Designing a nanobody against a universal stress protein

How does a binder hold on to a surface where oily side chains, charged groups and exposed backbone lie side by side? Covering the oily parts is favorable, but each polar group buried along with them gives up water and needs a new partner. That is the problem posed by our target, a universal stress protein.

The target sequence: MYEHILVSSDGSDLAQAGVDHGLRLAKIHGSKVTAVTVTEPLGGQFAFASDLWSPSEGEIAAYDKNQAAIAKRILERIRQDAEATGVPIETIHVPWRTPANALVEIAEQCGCSLIVMSSHGRTGLSRAMLGSQTTQVVSTSKVPVLVVR

The starting nanobody: QVQLVETGGGLVQPGGSLRLSCTASGFTISKYRLRWVRQAPGKGLEWLSGIEPDDGYKTYADSVKGRFTISRDNAKNTLYLQMNSLQPDDTAVYFCAAEDYPWRYRDGEDTHRDYWGQGTQVTVSS

Predicted complex (target, then binder):
């Protein structure tokens, strides 16, 4: 049933719980895993909606390089965890996107049968509430979503 | 054999308009993150506008917001930049670029690629 599992991480401890859970599920079911990390535009999602900021190409290039380095470190740790667990894995960095949109799109493009994610991102909120990106994934996903608290 | 070719540059008077075209061959532009970048004489590269794959979400630098409009025609495999209210400081070589999306890492190797056009000159003067 869960032949291909997407796990997401922003590198936080909370996200790591989701990754660990997804890898355990994949081991049990003989699934392959796609691990995704999403990095937002310079200035966060405000760069898509704001008219107050004008980056130079040099600033964009430096930002992209820094975000790629961060993404590579996050994904390399996940790849090591998957190898230790015996789970086949692919790792993907999606730059210049909001997490919810990117995760749903990658799940579709890769043919994933389950999305596994944490309840919150880097900014922890009350346990009674889901983060905005998690809520959006649950609302828009075409496949089951497992939210790990 | 992958190529991006810009056309539509030229000489215009202040306040004038131009539409730049960027036609791709050897790949499908709707699957790539696309952008327009310019380089004024003696200056560095300046990112102007971008359009994301699929939905075509558009972004603009503050310097051109309200005057420039990015668009894409998937049937013609062509990216456009409509430039209005041009001023002398818009004089530059204009480039289009395409970037792989999403970036994949296999065996710890970064395999993303950029493609750039050769540029088209835009000159705004009286």
């Amino acid at each position: 049933m869960y032949e291909h599992i997407l796990v997401s991480s922003d590198g936080s401890d909370l996200a790591q719980a989701g990754v660990d859970h997804g890898l355990r599920l994949a081991k049990i079911h003989g699934s392959k895993v796609t691990a995704v990390t999403v990095t937002e535009p310079l200035g966060g999602q405000f760069a898509f909606a704001s008219d107050l900021w004008s980056p130079s190409e040099g600033e964009i290039a430096a930002y992209d390089k820094n975000q790629a380095a961060i993404a590579k470190r996050i994904l390399e740790r996940i790849r090591q965890d998957a190898e230790a667990t015996g789970v086949p894995i692919e790792t993907i960095h999606v730059p210049w996107r909001t997490p919810a949109n990117a995760l749903v799109e990658i799940a579709e493009q890769c043919g994933c049968s389950l999305i596994v994610m944490s309840s919150h991102g880097r900014t922890g909120l009350s346990r009674a509430m889901l983060g905005s990106q998690t809520t959006q994934v649950v609302s828009t996903s075409k496949v089951p979503v497992l939210v790990v608290r | 054999q992958v190529q991006l070719v810009e056309t539509g540059g030229g000489l215009v008077q202040p306040g004038g308009s131009l539409r730049l075209s960027c036609t791709a061959s050897g790949f499908t532009i709707s699957k790539y993150r696309l952008r327009w970048v310019r380089q004024a004489p003696g200056k560095g590269l300046e990112w102007l506008s971008g359009i994301e794959p699929d939905d075509g979400y558009k972004t603009y630098a503050d310097s051109v917001k309200g005057r420039f409009t990015i668009s894409r025609d998937n049937a013609k495999n062509t990216l456009y930049l409509q430039m209005n209210s041009l001023q002398p400081d818009d004089t530059a070589v204009y480039f289009c670029a395409a970037e792989d999306y999403p970036w994949r890492y296999r065996d710890g190797e970064d395999t993303h690629r950029d493609y750039w056009g050769q540029g088209t000159q835009v000159t705004v003067s009286s």

Every structure and outcome here comes from computer prediction, with nothing measured at the bench. Residues are numbered sequentially along each chain, without an antibody scheme, and mutations are always in the binder.

We begin with Pro53 to Val, in CDR2, which is predicted to bind better than the start. Proline has no steady partner, whereas valine rests against target Arg97, plausibly along its hydrocarbon stem. The binder also shifts, bringing its Tyr57 onto target Pro41 and its Asp107 into a salt bridge with target Arg79, so the gain may not be purely local. We keep Val53.

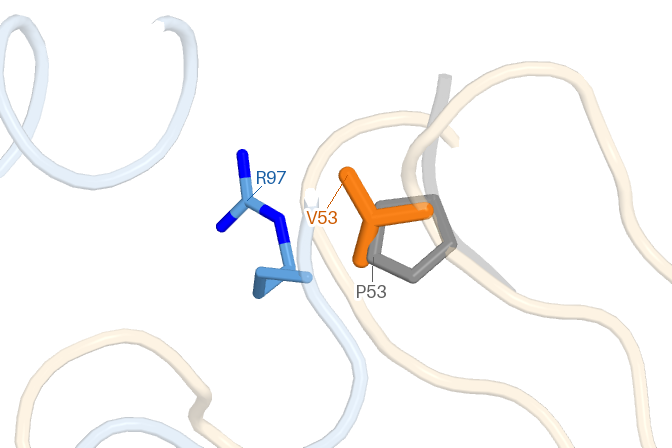
Pro53 to Val beside target Arg97, with the old side chain gray, the new one orange and the target blue. Dashes in these pictures mark polar contacts in a single prediction; the text follows the consensus of the predictions, so the two can differ.

Nearby, Asp55 to Asn is predicted to bind worse than the best design so far. The aspartate has no lasting target contact, yet the variant cannot be placed confidently. The contacts do not explain this, and we set it aside.

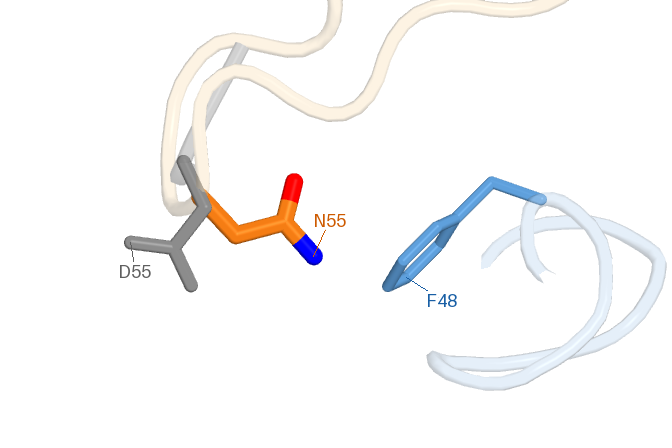
Asp55 to Asn, near target Phe48.

Now Asp55 to Asn comes with three CDR3 mutations: Tyr101 to Gly, Pro102 to Leu and Trp103 to Tyr. Together they are predicted to bind better. Position 101 gives up broad contact with target residues 94 to 97, retaining a hydrogen bond from its backbone to Arg97. Leu102 settles against target Glu105, Ile106 and Gln109, which proline only grazes. The ring at 103 moves from target Gln109 and Cys110 to Pro95, and Asn55 brushes target Phe48. Leucine's longer reach may help, but no single mutation can claim the credit. All four carry forward.

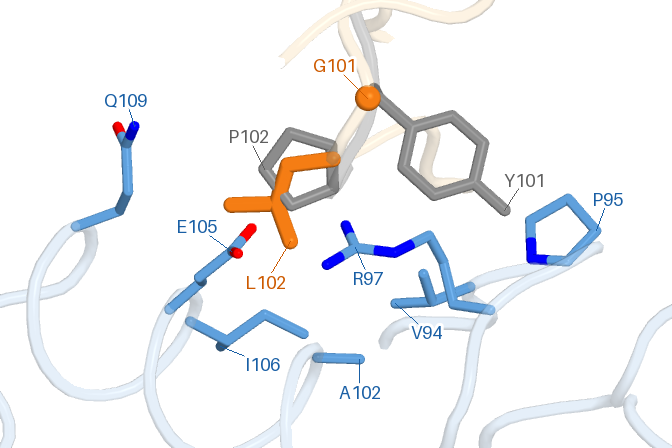
Pro102 to Leu and Tyr101 to Gly, with target Arg97, Glu105, Ile106 and Gln109.

With Asp54 to Asn, predicted binding is far worse. The aspartate forms a salt bridge with target Arg97 and hydrogen bonds with Thr98 and Asn101, including the Thr98 backbone. Asparagine has almost the same shape but yields no reliable pose, which suggests that the charged carboxylate matters.

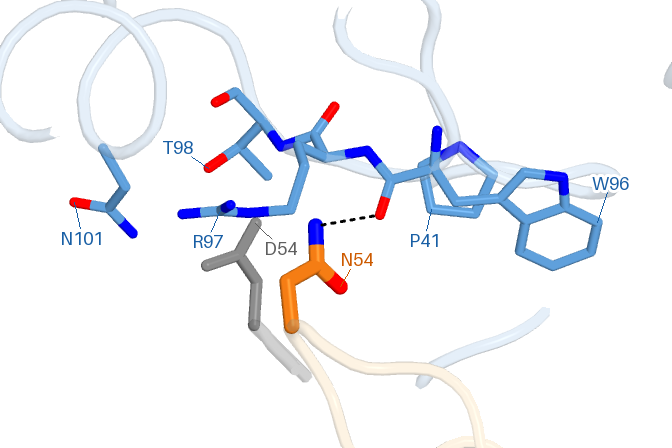
Asp54 to Asn, with target Arg97, Thr98 and Asn101.

The next variant combines Tyr57 to Phe, Lys58 to His, Arg104 to Lys and Tyr105 to Ala, and is predicted to bind worse. Without its hydroxyl, residue 57 loses a hydrogen bond to the backbone of target Leu42. Residue 58 loses a salt bridge to target Asp51. Lys104 still touches target Ile92, but residue 105 leaves target His93 and pairs its backbone with Thr91 as the pose shifts. Any of these changes could contribute.

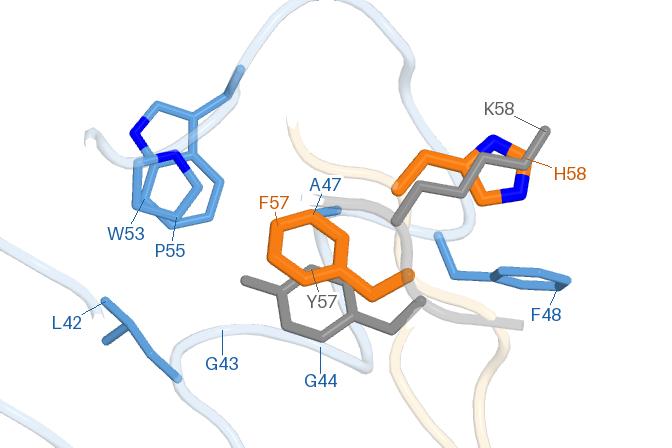
Tyr57 to Phe and Lys58 to His, near target Leu42, Ala47, Trp53 and Pro55.

Take Glu52 to Phe, Gly101 to Leu, Tyr103 to His and Asp107 to Pro. This set is predicted to bind worse. Phe52 stays on target Trp96, Leu101 reaches target Pro95, and His103 pairs with the backbone of target His93. Pro107, however, loses the aspartate's salt bridge to target Arg79 and its hydrogen bonds to Thr91. Proline has neither a charge nor a backbone NH, which may be part of the cost, though the whole binder also moves.

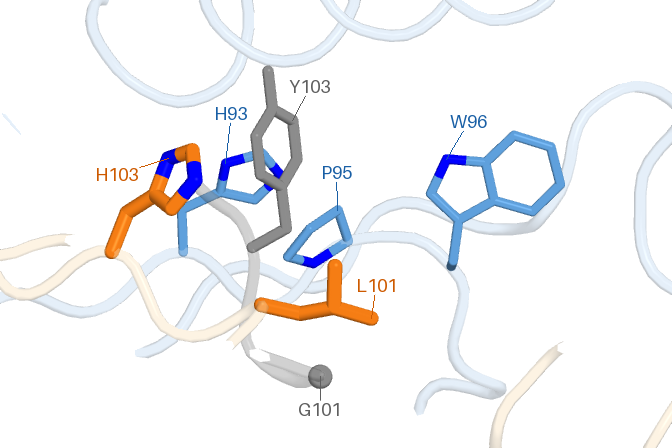
Tyr103 to His and Gly101 to Leu, with target His93, Pro95 and Trp96.

Asp54 to Ser is predicted to bind far worse, and no dependable pose emerges. A hydroxyl can hydrogen bond, but short, neutral serine probably cannot engage target Arg97, Thr98 and Asn101 together.

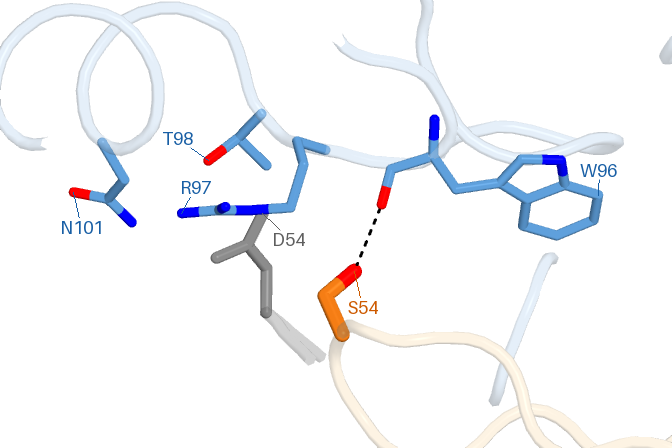
Asp54 to Ser, beside target Arg97, Thr98 and Asn101.

What about Asp54 to Leu? Predicted binding is again far worse, with the placement uncertain. Leucine branches as aspartate does, but offers those polar target residues neither charge nor hydrogen bonds. Filling the space appears insufficient.

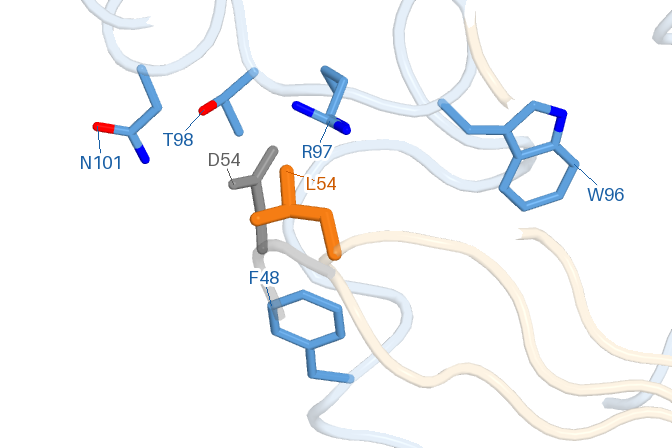
Asp54 to Leu, among target Trp96, Arg97, Thr98 and Asn101.

Changing Glu52 to Ile gives a variant predicted to bind far worse. Glutamate lies against target Trp96, where a hydrophobic replacement might seem natural, yet isoleucine produces no convincing complex. Its branching or lack of charge might disturb the binder's loop, though that contact alone cannot tell us.

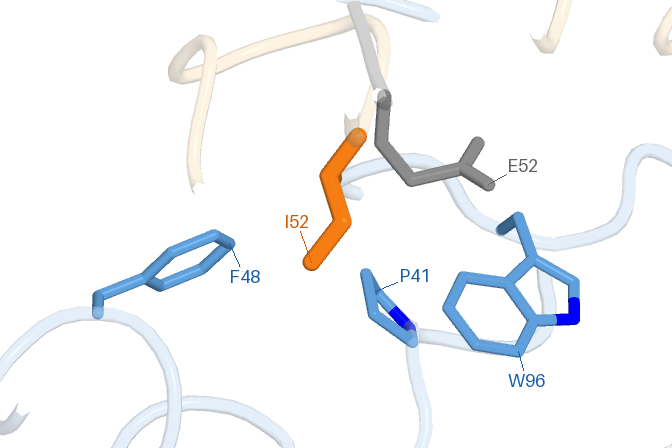
Glu52 to Ile, with target Pro41, Phe48 and Trp96.

Next come Asp54 to Gln, Lys58 to His, Thr59 to Leu and Gly101 to Glu, together predicted to bind far worse. Without a trustworthy pose, we know only what is at stake: salt bridges from 54 and 58 to target Arg97 and Asp51, packing of 59 on target Pro55 and Ile60, and the backbone hydrogen bond from 101 to Arg97. Losing Asp54 could be enough, but is not isolated here.

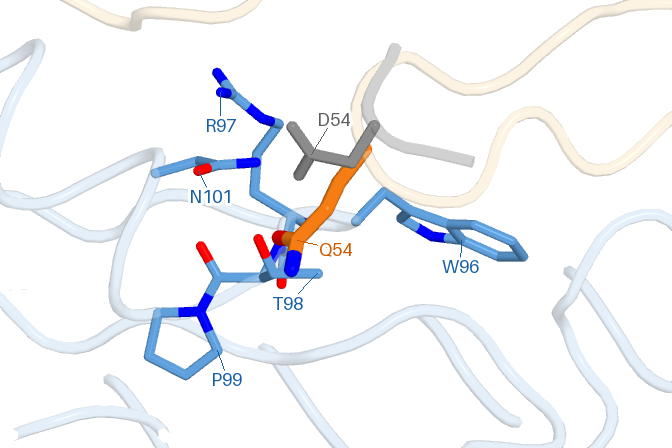
Asp54 to Gln, overlaid on the earlier pose near target Arg97, Thr98 and Asn101.

On its own, Leu102 to Tyr is predicted to bind worse. Leucine's packing against Glu105, Ile106 and Gln109 on the target helix gives way to a hydrogen bond with Glu105. The binder shifts, and its Tyr57 loses hold of target Pro41 and Leu42. An aliphatic side chain seems to fit here more comfortably than a long ring with a polar tip.

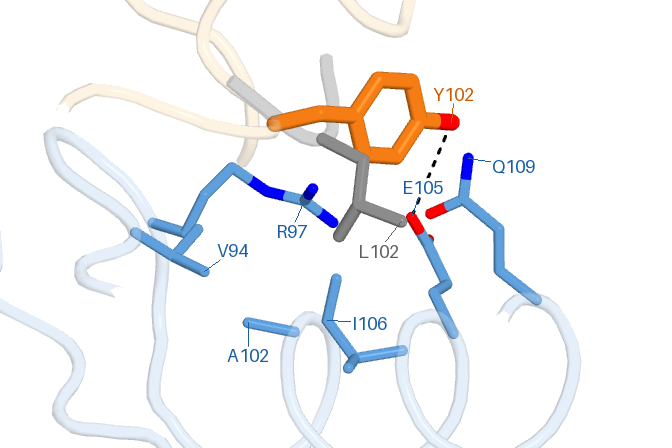
Leu102 to Tyr, beside target Glu105, Ile106 and Gln109.

For Arg33 to Ile, Tyr57 to Leu, Tyr103 to Arg and Asp107 to Asn, the prediction is worse binding. Arg103 gains backbone pairing with target His93. But residue 33 leaves target Trp96, residue 57 loses its hydrogen bond to target Leu42, and residue 107 lets go of target Arg79 and Thr91. The losses presumably outweigh the gains.

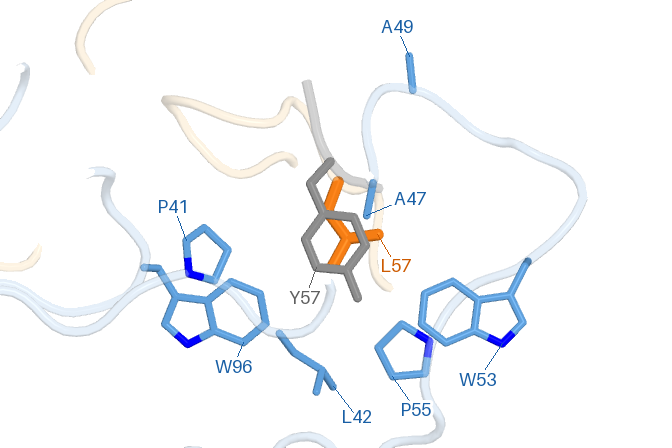
Tyr57 to Leu, with target Leu42, Trp53, Pro55 and Trp96.

Another variant carries Arg33 to Leu, Glu52 to Lys, Gly101 to Pro and Arg106 to Asn. It is predicted to bind far worse and finds no clear position. It alters two neighbors of target Trp96, reversing the charge of one, stiffens the backbone by target Arg97, and removes the salt bridge partner of target Glu90. We cannot separate these effects.

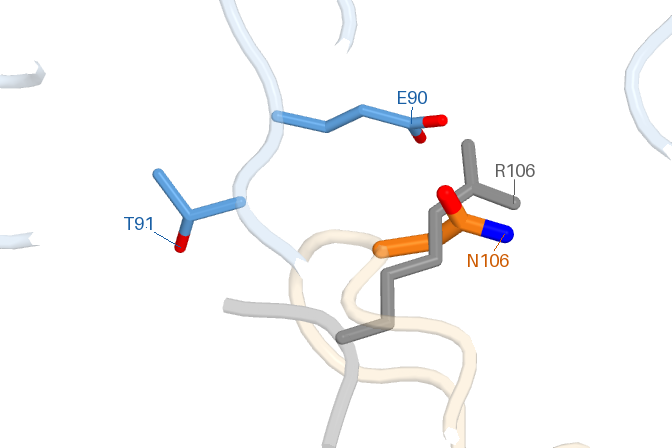
Arg106 to Asn, overlaid on the earlier pose near target Glu90 and Thr91.

In CDR1, Arg33 to Trp is predicted to bind far worse. Arginine lies against target Trp96, a pairing that often suits a flat cation and an aromatic ring. The new tryptophan makes no steady contact, and in the shifted pose binder Tyr57 loses target Pro41, Leu42 and Trp96. The added bulk may disrupt the whole patch.

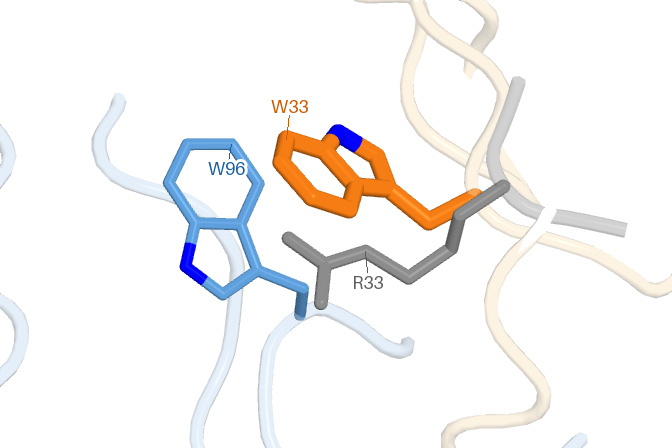
Arg33 to Trp, with target Trp96.

Combining Glu52 to Val, Asp54 to Leu, Leu102 to Gln and Arg104 to Met makes predicted binding far worse, with no credible pose. The original residues touch target Trp96, Arg97, Ile106 and Ile92, respectively. Leu54 is already very costly alone, so we learn little about the others.

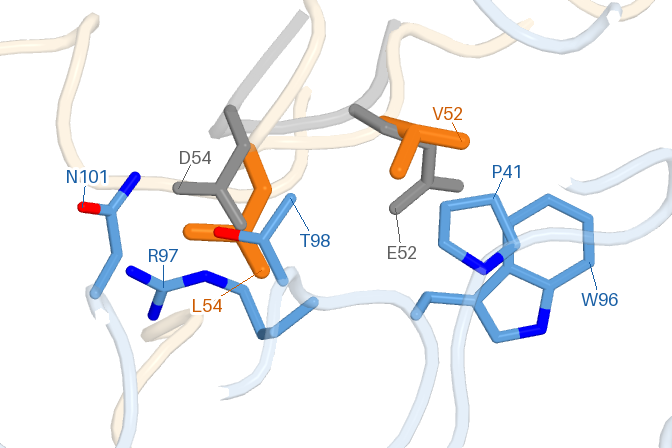
Asp54 to Leu and Glu52 to Val, overlaid on the earlier pose near target Trp96, Arg97 and Asn101.

The best design so far is still the third variant. Adding Asp110 to Pro, in CDR3, gives a design predicted to bind far better. Neither residue steadily touches the target, so the effect looks indirect: proline restricts the backbone and may favor a useful loop shape. As the pose shifts, binder Leu102 trades target Glu105 for the hydrophobic Ile92 and Val94, and binder Asp62 settles against target Glu57, although binder Tyr60 and Tyr105 lose backbone hydrogen bonds to target Ser54 and His93. We keep Pro110.

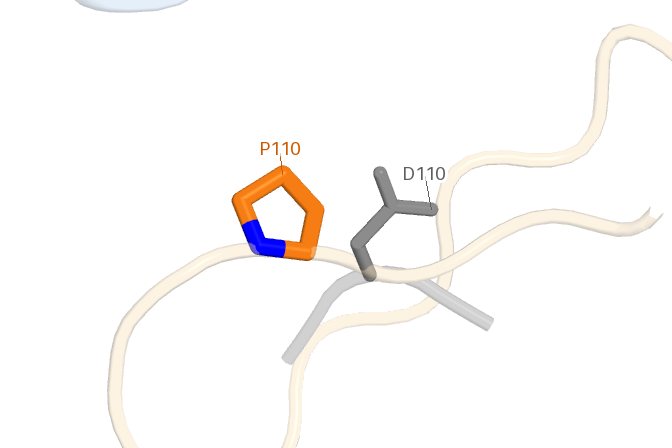
Asp110 to Pro, with the old binder overlaid on the new pose.

That variant is the best overall, predicted to bind far better than the start, with a confidently modelled interface. It carries Val53, Asn55, Gly101, Leu102, Tyr103 and Pro110.

Its sequence: QVQLVETGGGLVQPGGSLRLSCTASGFTISKYRLRWVRQAPGKGLEWLSGIEVDNGYKTYADSVKGRFTISRDNAKNTLYLQMNSLQPDDTAVYFCAAEDGLYRYRDGEPTHRDYWGQGTQVTVSS

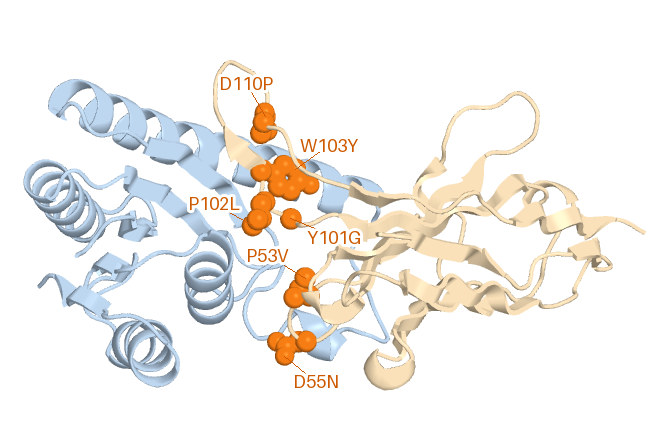
The final complex, with the target pale blue, the binder pale orange and the mutated side chains as orange spheres.

So what does this target want? The predictions most clearly favor aspartate at binder position 54, facing target Arg97, Thr98 and Asn101, with a small hydrophobic valine at 53. Around target Trp96 they favor the binder's long, charged Arg33 and Glu52. Binder Tyr57 adds ring packing and a hydrogen bond there, though it is never mutated alone.

In CDR3, they favor aliphatic Leu102 against target Ile92, Val94 and Ile106, and proline at 110, outside the contact surface. Binder Tyr103 and Tyr105 pair their backbones with the target strand at His93 and Thr91, although the need for their rings is not tested separately. The predictions argue against neutral replacements at 54, isoleucine at 52, and bulky rings at 33 or 102.